The target was ApaG, a protein from the bacterium Chromohalobacter salexigens. The site lay mostly across its beta strands, with a loop at one edge, and mixed small and hydrophobic side chains with long polar and charged ones. The binder was an antibody Fv, with a heavy chain (HC) and a light chain (LC).

The target sequence: MSELVEHIQVHVEPEYQAGESAPGDQRYVFSYTITVHNRSAHSIQLLARHWKITQSSGKVQEVRGKGVIGQQPLIGPGQQFRYTSRAVLDGPVGVMEGSYTCLDTTEQRAFEVPIAAFRLAGPNQVH

The starting design: VH: QVQLVQSGAEVKKPGSSVKVSCKASGYTFSSYLIHWVRQAPGQGLEWMGIILPGYVIEYYNQRFKGRVTITADESTSTAYMELSSLRSEDTAVYYCARGSLQNWLFDYWGQGTLVTVSS VL: DIVMTQTPLSLSVTPGQPASISCRSSQSLVNSAGDSSLHWYLQKPGQSPQLLIYKASNRFSGVPDRFSGSGSGTDFTLKISRVEAEDVGVYYCMQNLDDPDTFGQGTKLEIK

Predicted starting complex, target first:
Amino acid sequence: MSELVEHIQVHVEPEYQAGESAPGDQRYVFSYTITVHNRSAHSIQLLARHWKITQSSGKVQEVRGKGVIGQQPLIGPGQQFRYTSRAVLDGPVGVMEGSYTCLDTTEQRAFEVPIAAFRLAGPNQVH
Amino acid sequence: QVQLVQSGAEVKKPGSSVKVSCKASGYTFSSYLIHWVRQAPGQGLEWMGIILPGYVIEYYNQRFKGRVTITADESTSTAYMELSSLRSEDTAVYYCARGSLQNWLFDYWGQGTLVTVSS
Amino acid sequence: DIVMTQTPLSLSVTPGQPASISCRSSQSLVNSAGDSSLHWYLQKPGQSPQLLIYKASNRFSGVPDRFSGSGSGTDFTLKISRVEAEDVGVYYCMQNLDDPDTFGQGTKLEIK
Repeated sequence: MSELVEHIQVHVEPEYQAGESAPGDQRYVFSYTITVHNRSAHSIQLLARHWKITQSSGKVQEVRGKGVIGQQPLIGPGQQFRYTSRAVLDGPVGVMEGSYTCLDTTEQRAFEVPIAAFRLAGPNQVH
Repeated sequence: QVQLVQSGAEVKKPGSSVKVSCKASGYTFSSYLIHWVRQAPGQGLEWMGIILPGYVIEYYNQRFKGRVTITADESTSTAYMELSSLRSEDTAVYYCARGSLQNWLFDYWGQGTLVTVSS
Repeated sequence: DIVMTQTPLSLSVTPGQPASISCRSSQSLVNSAGDSSLHWYLQKPGQSPQLLIYKASNRFSGVPDRFSGSGSGTDFTLKISRVEAEDVGVYYCMQNLDDPDTFGQGTKLEIK
């Protein structure tokens, strides 16, 4: 069997949240909606997340935590899990990247799912 | 048979650091979490953080404000907890405990390591 | 942090009599799978803690059936149907729904 990670797809939809932001106070709020699609024949469980957020200033923030949104979802073969969370930056542009640590419940083995870098951009930063 | 064997008791001065080891045997080291929990004399239990050896899972109770570092060496099946900038209130017995990946429960515990911080 | 409150903090029991320990959480401990993320540990004198009950009501391997757990949401109970001398120690409830994991203050059980 190919590496299990090759069958796990992660799609990310970031969005600037103007109503929650206060640029005059250096507060820029972004939501990001993530879909984790399990195209493998195994059930997987999302155990933990690791995010690195790099702002255009060079400021870096790392976030590590159990699960996502208070959950460690079990995602069956052919199924997906979709959730929305937030990041708060003190500038209008950043890059977010990271990984999930997942459990292959069939093989009882942990594995990493990388999440490719995606851009967080406020108003007038989108080109 | 699952065993977690911890390093011996330590006496430390305020402002120094301590590194407690936890050697695991009887199971596949990278297949289980290692939790660290402490217990001040006559007090209850306080969770400090976790690691999954060989993976990016490691995170900490924010109450320690970056003073705690948890690491693991897969080649020796040993986890470590280092606590820096020690204070007298850090005097406690420090435990490592194995955790299941499925439910993250603490099933087997080390014998504990007493760390005494005194001037 | 989720605050775990145990009552009583101390319990003195005649051998053969039942004991009951209460644990209350500051918020619901039901996870997305419908399980209660509430667990009970016993620390016998001079020993490391040991798991007794997980997910509110499931006995861990090797735990005698005189121990039972119940409850859901925010209110949980550990019961010992007939206390024995070996049951002496401090009982802790613990939640692992949200970070950090937190313990109750402990309930010391003694024999009269």

Every structure and binding effect described here was predicted by computer, and none was measured at the bench. Numbering runs sequentially along each chain, and residues without an HC or LC label belong to the target.

At the outset, HC Tyr55 lay against Ala110 and Glu112, HC Ile57 against Leu47, Ala48 and Thr101, and HC Tyr59 along Arg64, Gly65 and Lys66. LC Asp99 and LC Asp101 paired with the charge of Lys66. Each step was made on the best design so far, the working design, and judged against it.

The first step put phenylalanine in place of HC Leu52 and threonine in place of LC Ser32, and predicted affinity fell sharply. The leucine, in CDR-H2, had only grazed Thr101 and Ala110, while the serine, in CDR-L1, had hydrogen-bonded to Gln71. The variant could not be placed reliably on the target. A bulky ring or a branched threonine might have crowded its surroundings, but neither mutation could be blamed alone, and both were dropped.

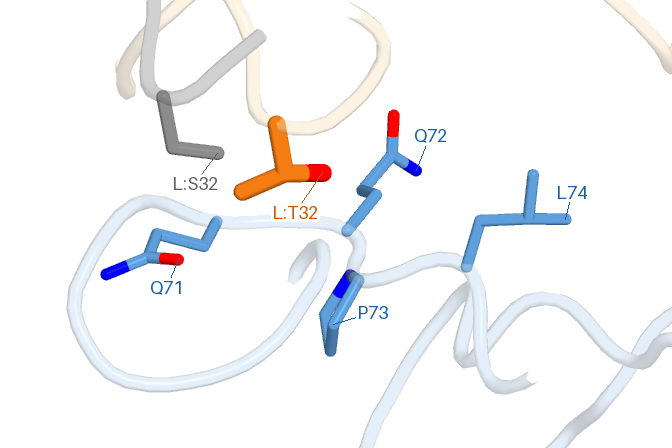
Threonine in place of LC Ser32 near Gln71, Gln72, Pro73 and Leu74, with the old side chain gray, the new one orange and target residues blue. Dashes in these pictures mark polar contacts in a single prediction; the text follows the consensus of the predictions, so the two can differ.

Glycine in place of LC Asp98 gave a better predicted binder. This CDR-L3 aspartate had made no consistent contact, and the glycine merely brushed Lys66. Elsewhere, HC Val56 settled against His50 and Glu112, although HC Glu58 lost its salt bridge to Arg64 and HC Ile57 left Leu47. The local contacts did not explain the gain, so perhaps a more flexible loop let the antibody seat differently. The glycine entered the working design.

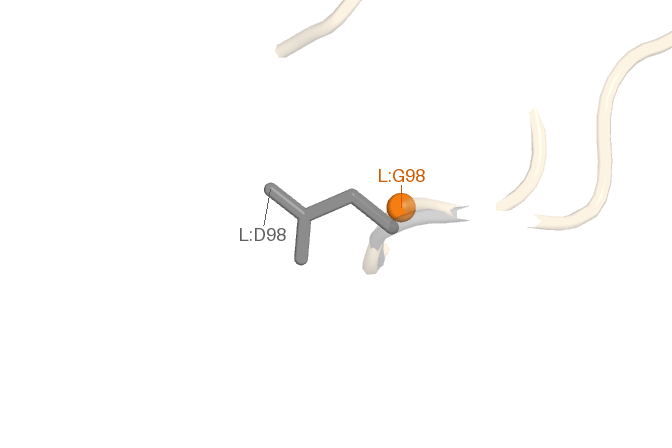
Glycine in place of LC Asp98, with no target residue near enough to be drawn.

With serine in place of HC Tyr59, the antibody became a far poorer predicted binder. The CDR-H2 tyrosine had covered the stretch from Arg64 to Lys66, and without it no dependable bound arrangement emerged. Serine was probably too small and polar to cover that strand, so the tyrosine stayed.

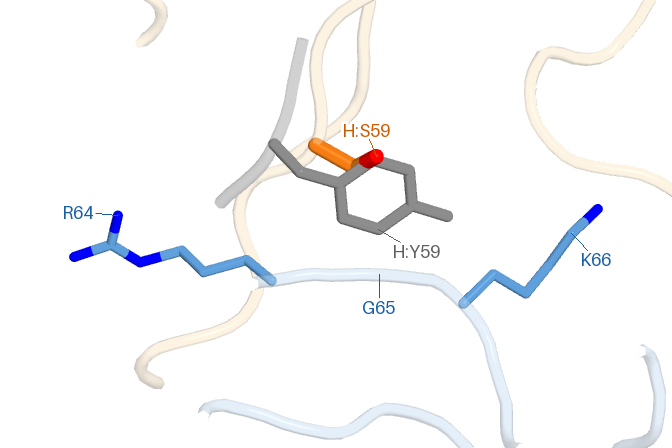
Serine in place of HC Tyr59, beside Arg64, Gly65 and Lys66.

Next came leucine in place of HC Tyr59 with aspartate in place of LC Leu97, and predicted affinity hardly moved. The new leucine rested on Arg64, Gly65 and Lys66 as the ring had, suggesting that nonpolar bulk mattered more there than aromaticity. The aspartate gave up a faint contact with Lys66 and Gly70, and LC Asp101 lost its salt bridge. The mutations could have offset each other, and neither was kept.

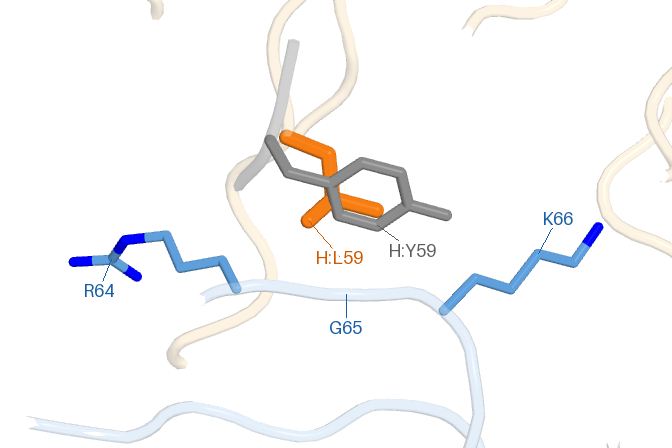
Leucine in place of HC Tyr59, beside Arg64, Gly65 and Lys66.

Methionine in place of HC Tyr55, together with isoleucine in place of LC Leu97, made a poorer predicted binder. Methionine reached Ala110, Phe111 and Glu112 from CDR-H2, but lacked the tyrosine's hydrogen bond to the Ala110 backbone. HC Val56 also lost its hold on His50 and Arg64. The isoleucine skimmed Lys66 and Gly70 just as leucine had, which made the loss of the tyrosine the likelier cause, though an unproven one. The working design stood.

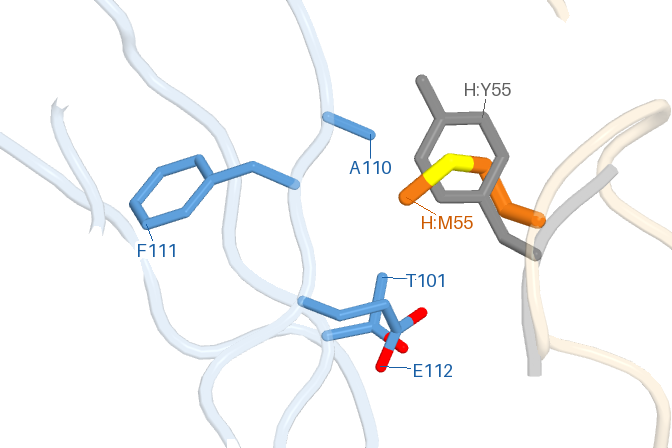
Methionine in place of HC Tyr55, with Thr101, Ala110, Phe111 and Glu112.

Arginine in place of HC Glu58 left predicted affinity about level. In the working design this CDR-H2 glutamate was only in marginal contact with Arg64. The mutation set positive charges close together, and HC Tyr55 lost its hydrogen bond to Ala110. The contacts did not show why this cost so little, but the result suggested that charge pairing at this position was dispensable. Glutamate was retained.

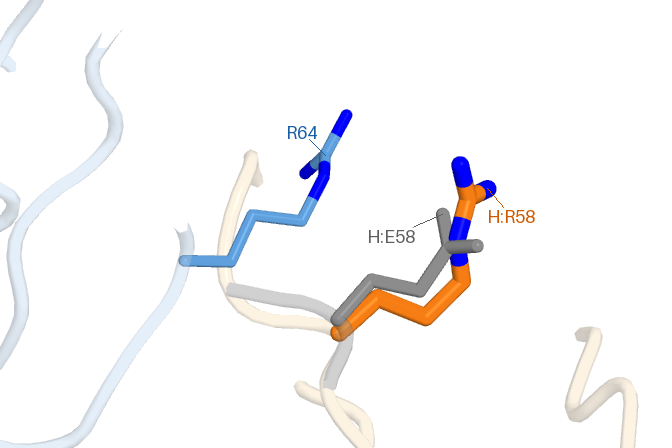
Arginine in place of HC Glu58, next to Arg64.

When arginine went in place of HC Tyr55 and isoleucine in place of HC Leu101, predicted affinity fell. The arginine found no lasting partner, even though the tyrosine had lain against acidic Glu112. In CDR-H3, the leucine had touched both Leu47 and Leu103, whereas isoleucine reached only Leu47. The contacts of HC Val56 were rearranged as well. Either mutation could have loosened the fit, and both were set aside.

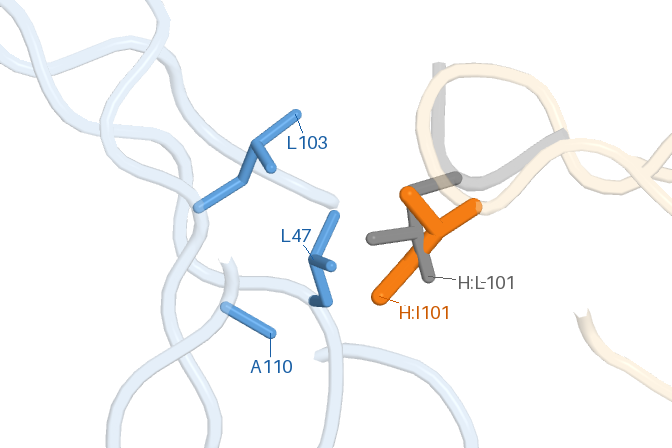
Isoleucine in place of HC Leu101, with Leu47, Leu103 and Ala110.

Phenylalanine in place of HC Tyr55, paired with asparagine in place of LC Ser32, produced a better predicted binder. Phenylalanine kept the ring against Ala110 and Glu112 without the hydrogen bond, so the hydroxyl appeared unnecessary. The serine by then only leaned on Gln71, and the longer asparagine added a hydrogen bond to it, as one amide readily does with another. The credit could not be divided, and both mutations were carried forward.

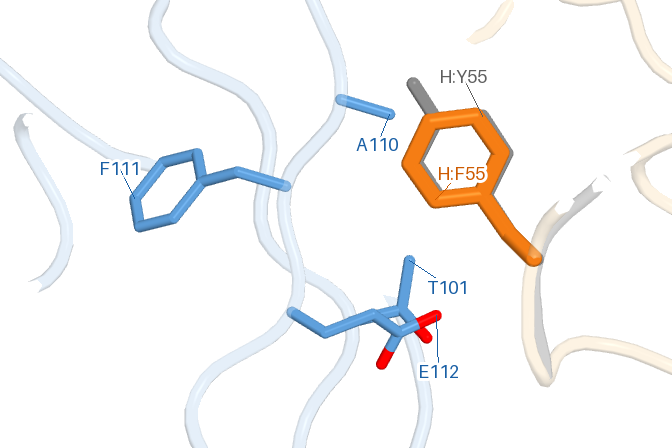
Phenylalanine in place of HC Tyr55, with Thr101, Ala110, Phe111 and Glu112.

The following step put leucine in place of HC Ile57, and predicted affinity rose steeply. Isoleucine had been touching Ala48 and Thr101. Leucine kept those contacts, extended to Leu47 and made a backbone hydrogen bond with Thr101. Meanwhile LC Asp99 engaged the backbone of Lys66, and HC Leu101 withdrew from Leu47. Since the isomers are the same size, shape was the likely reason: branching farther from the main chain may have let CDR-H2 nestle closer. Leucine joined the working design.

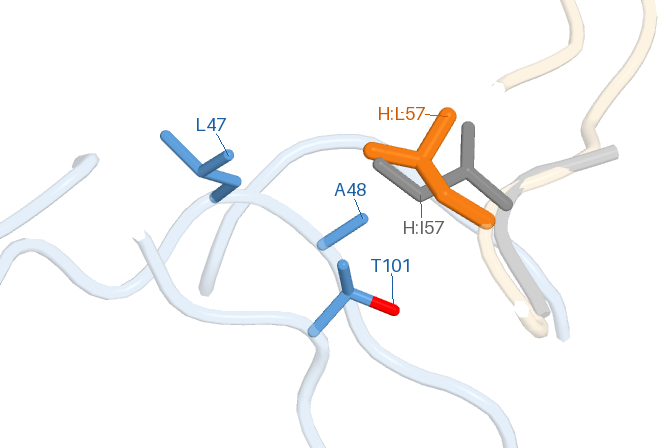
Leucine in place of HC Ile57, among Leu47, Ala48 and Thr101.

Tyrosine in place of HC Trp104 made neither a better nor a poorer predicted binder. The CDR-H3 tryptophan had lain against Leu47 and Lys66, while tyrosine instead met Gln72 and hydrogen-bonded to it. This looked like an even trade of nonpolar contact for polar contact, and tryptophan remained.

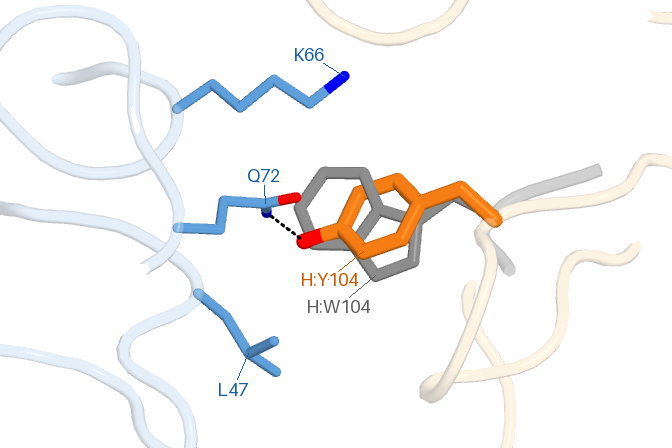
Tyrosine in place of HC Trp104, with Leu47, Lys66 and Gln72.

With lysine in place of LC Gly98, predicted affinity was much the same. Glycine's slight contact with Lys66 disappeared, and the lysine did not settle on the target. HC Leu57 lost its contact with Leu47 and its hydrogen bond to Thr101, perhaps balanced by HC Leu101 returning to Leu47 and a backbone hydrogen bond from HC Glu58 to Arg64. The working design kept glycine.

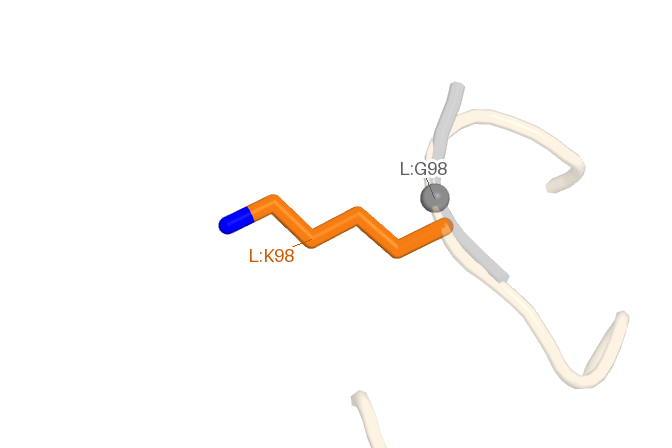
Lysine in place of LC Gly98, with no target residue within drawing range.

Arginine in place of HC Phe55 and aspartate in place of HC Tyr59 together yielded a much poorer predicted binder. Arginine hydrogen-bonded to the Ala110 backbone but lost the ring's close fit against Ala110 and Glu112. Aspartate scarcely reached the stretch from Arg64 to Lys66, despite its positive charges, and HC Leu57 slipped from Leu47. Complementary charge seemed a poor substitute for covering these surfaces, though the separate costs were unknown. Neither mutation was adopted.

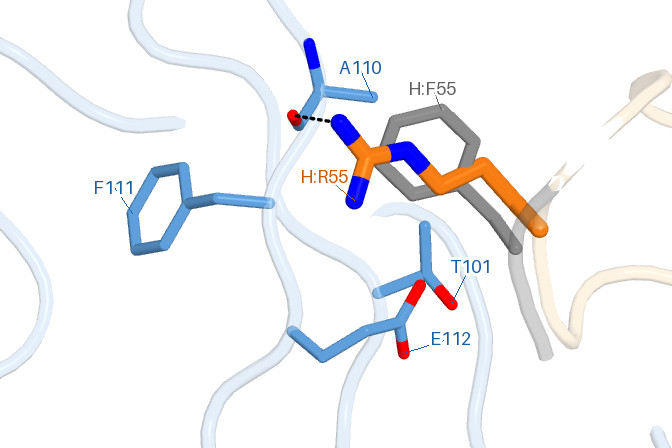
Arginine in place of HC Phe55, with Thr101, Ala110, Phe111 and Glu112.

Tyrosine in place of HC Gln102 brought no real change in predicted affinity. The CDR-H3 glutamine had rested against Gln108 and hydrogen-bonded to it, whereas tyrosine only skirted Leu103 and Gln108. LC Asn32 also lost its hydrogen bond to Gln71. Such bonds may have been worth little, since water competes for them. Glutamine stayed.

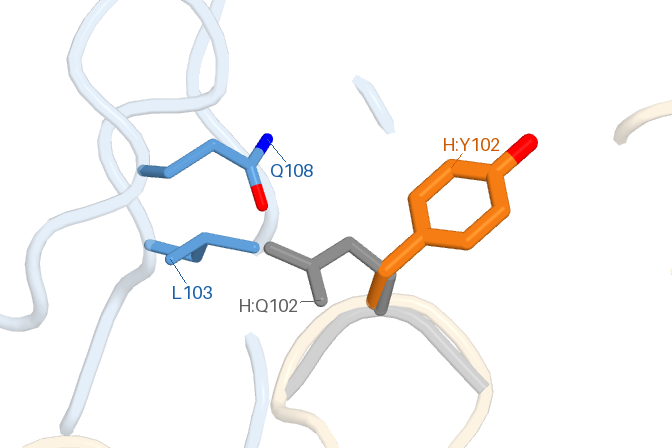
Tyrosine in place of HC Gln102, near Leu103 and Gln108.

Tryptophan in place of HC Leu57 sent predicted affinity down sharply. Where leucine had fitted among Leu47, Ala48 and Thr101, tryptophan held only Ala48, and the backbone hydrogen bond to Thr101 was gone. Neighbouring HC Val56 lost His50 and its backbone hydrogen bonds with Arg64 and Glu112. The large ring probably pushed the loop away from the strands, and the mutation was discarded.

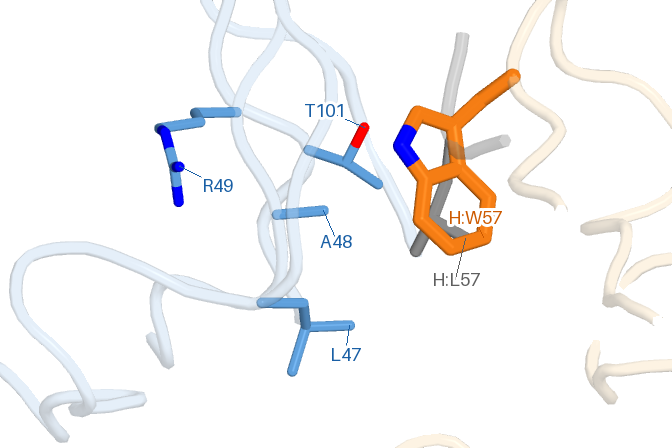
Tryptophan in place of HC Leu57, with Leu47, Ala48, Arg49 and Thr101.

The best design overall therefore carried phenylalanine in place of HC Tyr55, leucine in place of HC Ile57, asparagine in place of LC Ser32 and glycine in place of LC Asp98. It was a far better predicted binder than the start, and its interface was modelled with confidence.

Its sequence: VH: QVQLVQSGAEVKKPGSSVKVSCKASGYTFSSYLIHWVRQAPGQGLEWMGIILPGFVLEYYNQRFKGRVTITADESTSTAYMELSSLRSEDTAVYYCARGSLQNWLFDYWGQGTLVTVSS VL: DIVMTQTPLSLSVTPGQPASISCRSSQSLVNNAGDSSLHWYLQKPGQSPQLLIYKASNRFSGVPDRFSGSGSGTDFTLKISRVEAEDVGVYYCMQNLGDPDTFGQGTKLEIK

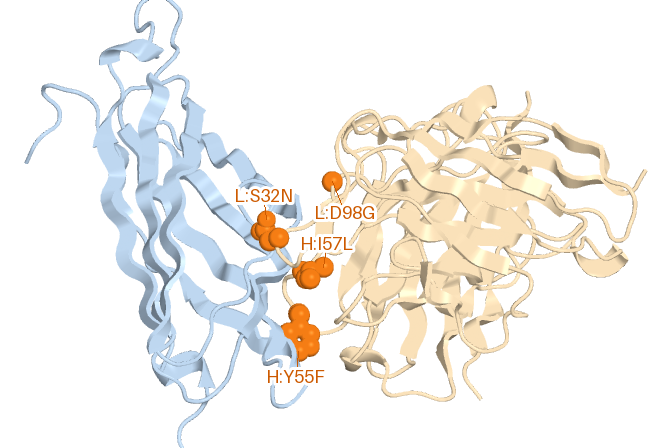
The whole final complex, with ApaG pale blue, the antibody pale orange and side chains that differ from the start as orange spheres.

So what did ApaG want from a binder? Above all, the predictions favored a close-fitting, hydrophobic CDR-H2. That meant an aromatic ring at HC position 55 against Ala110 and Glu112, HC Val56 seated by His50, and leucine at HC position 57 among Leu47, Ala48 and Thr101. At HC position 59 it meant tyrosine, or possibly leucine, along Arg64 to Lys66.

Around that core, the favored design had HC Leu101 on Leu103, an aromatic residue at HC position 104 and an amide at LC position 32 facing Gln71. LC Asn96, LC Asp99 and LC Asp101 gathered around Lys66, though they were never varied. HC positions 58 and 102 tolerated the changes tried, and LC position 98 did better with glycine or lysine than with aspartate. The predictions argued against serine at HC position 59 and tryptophan at HC position 57 and, less certainly because those mutations came in pairs, against trading the CDR-H2 rings for charged side chains.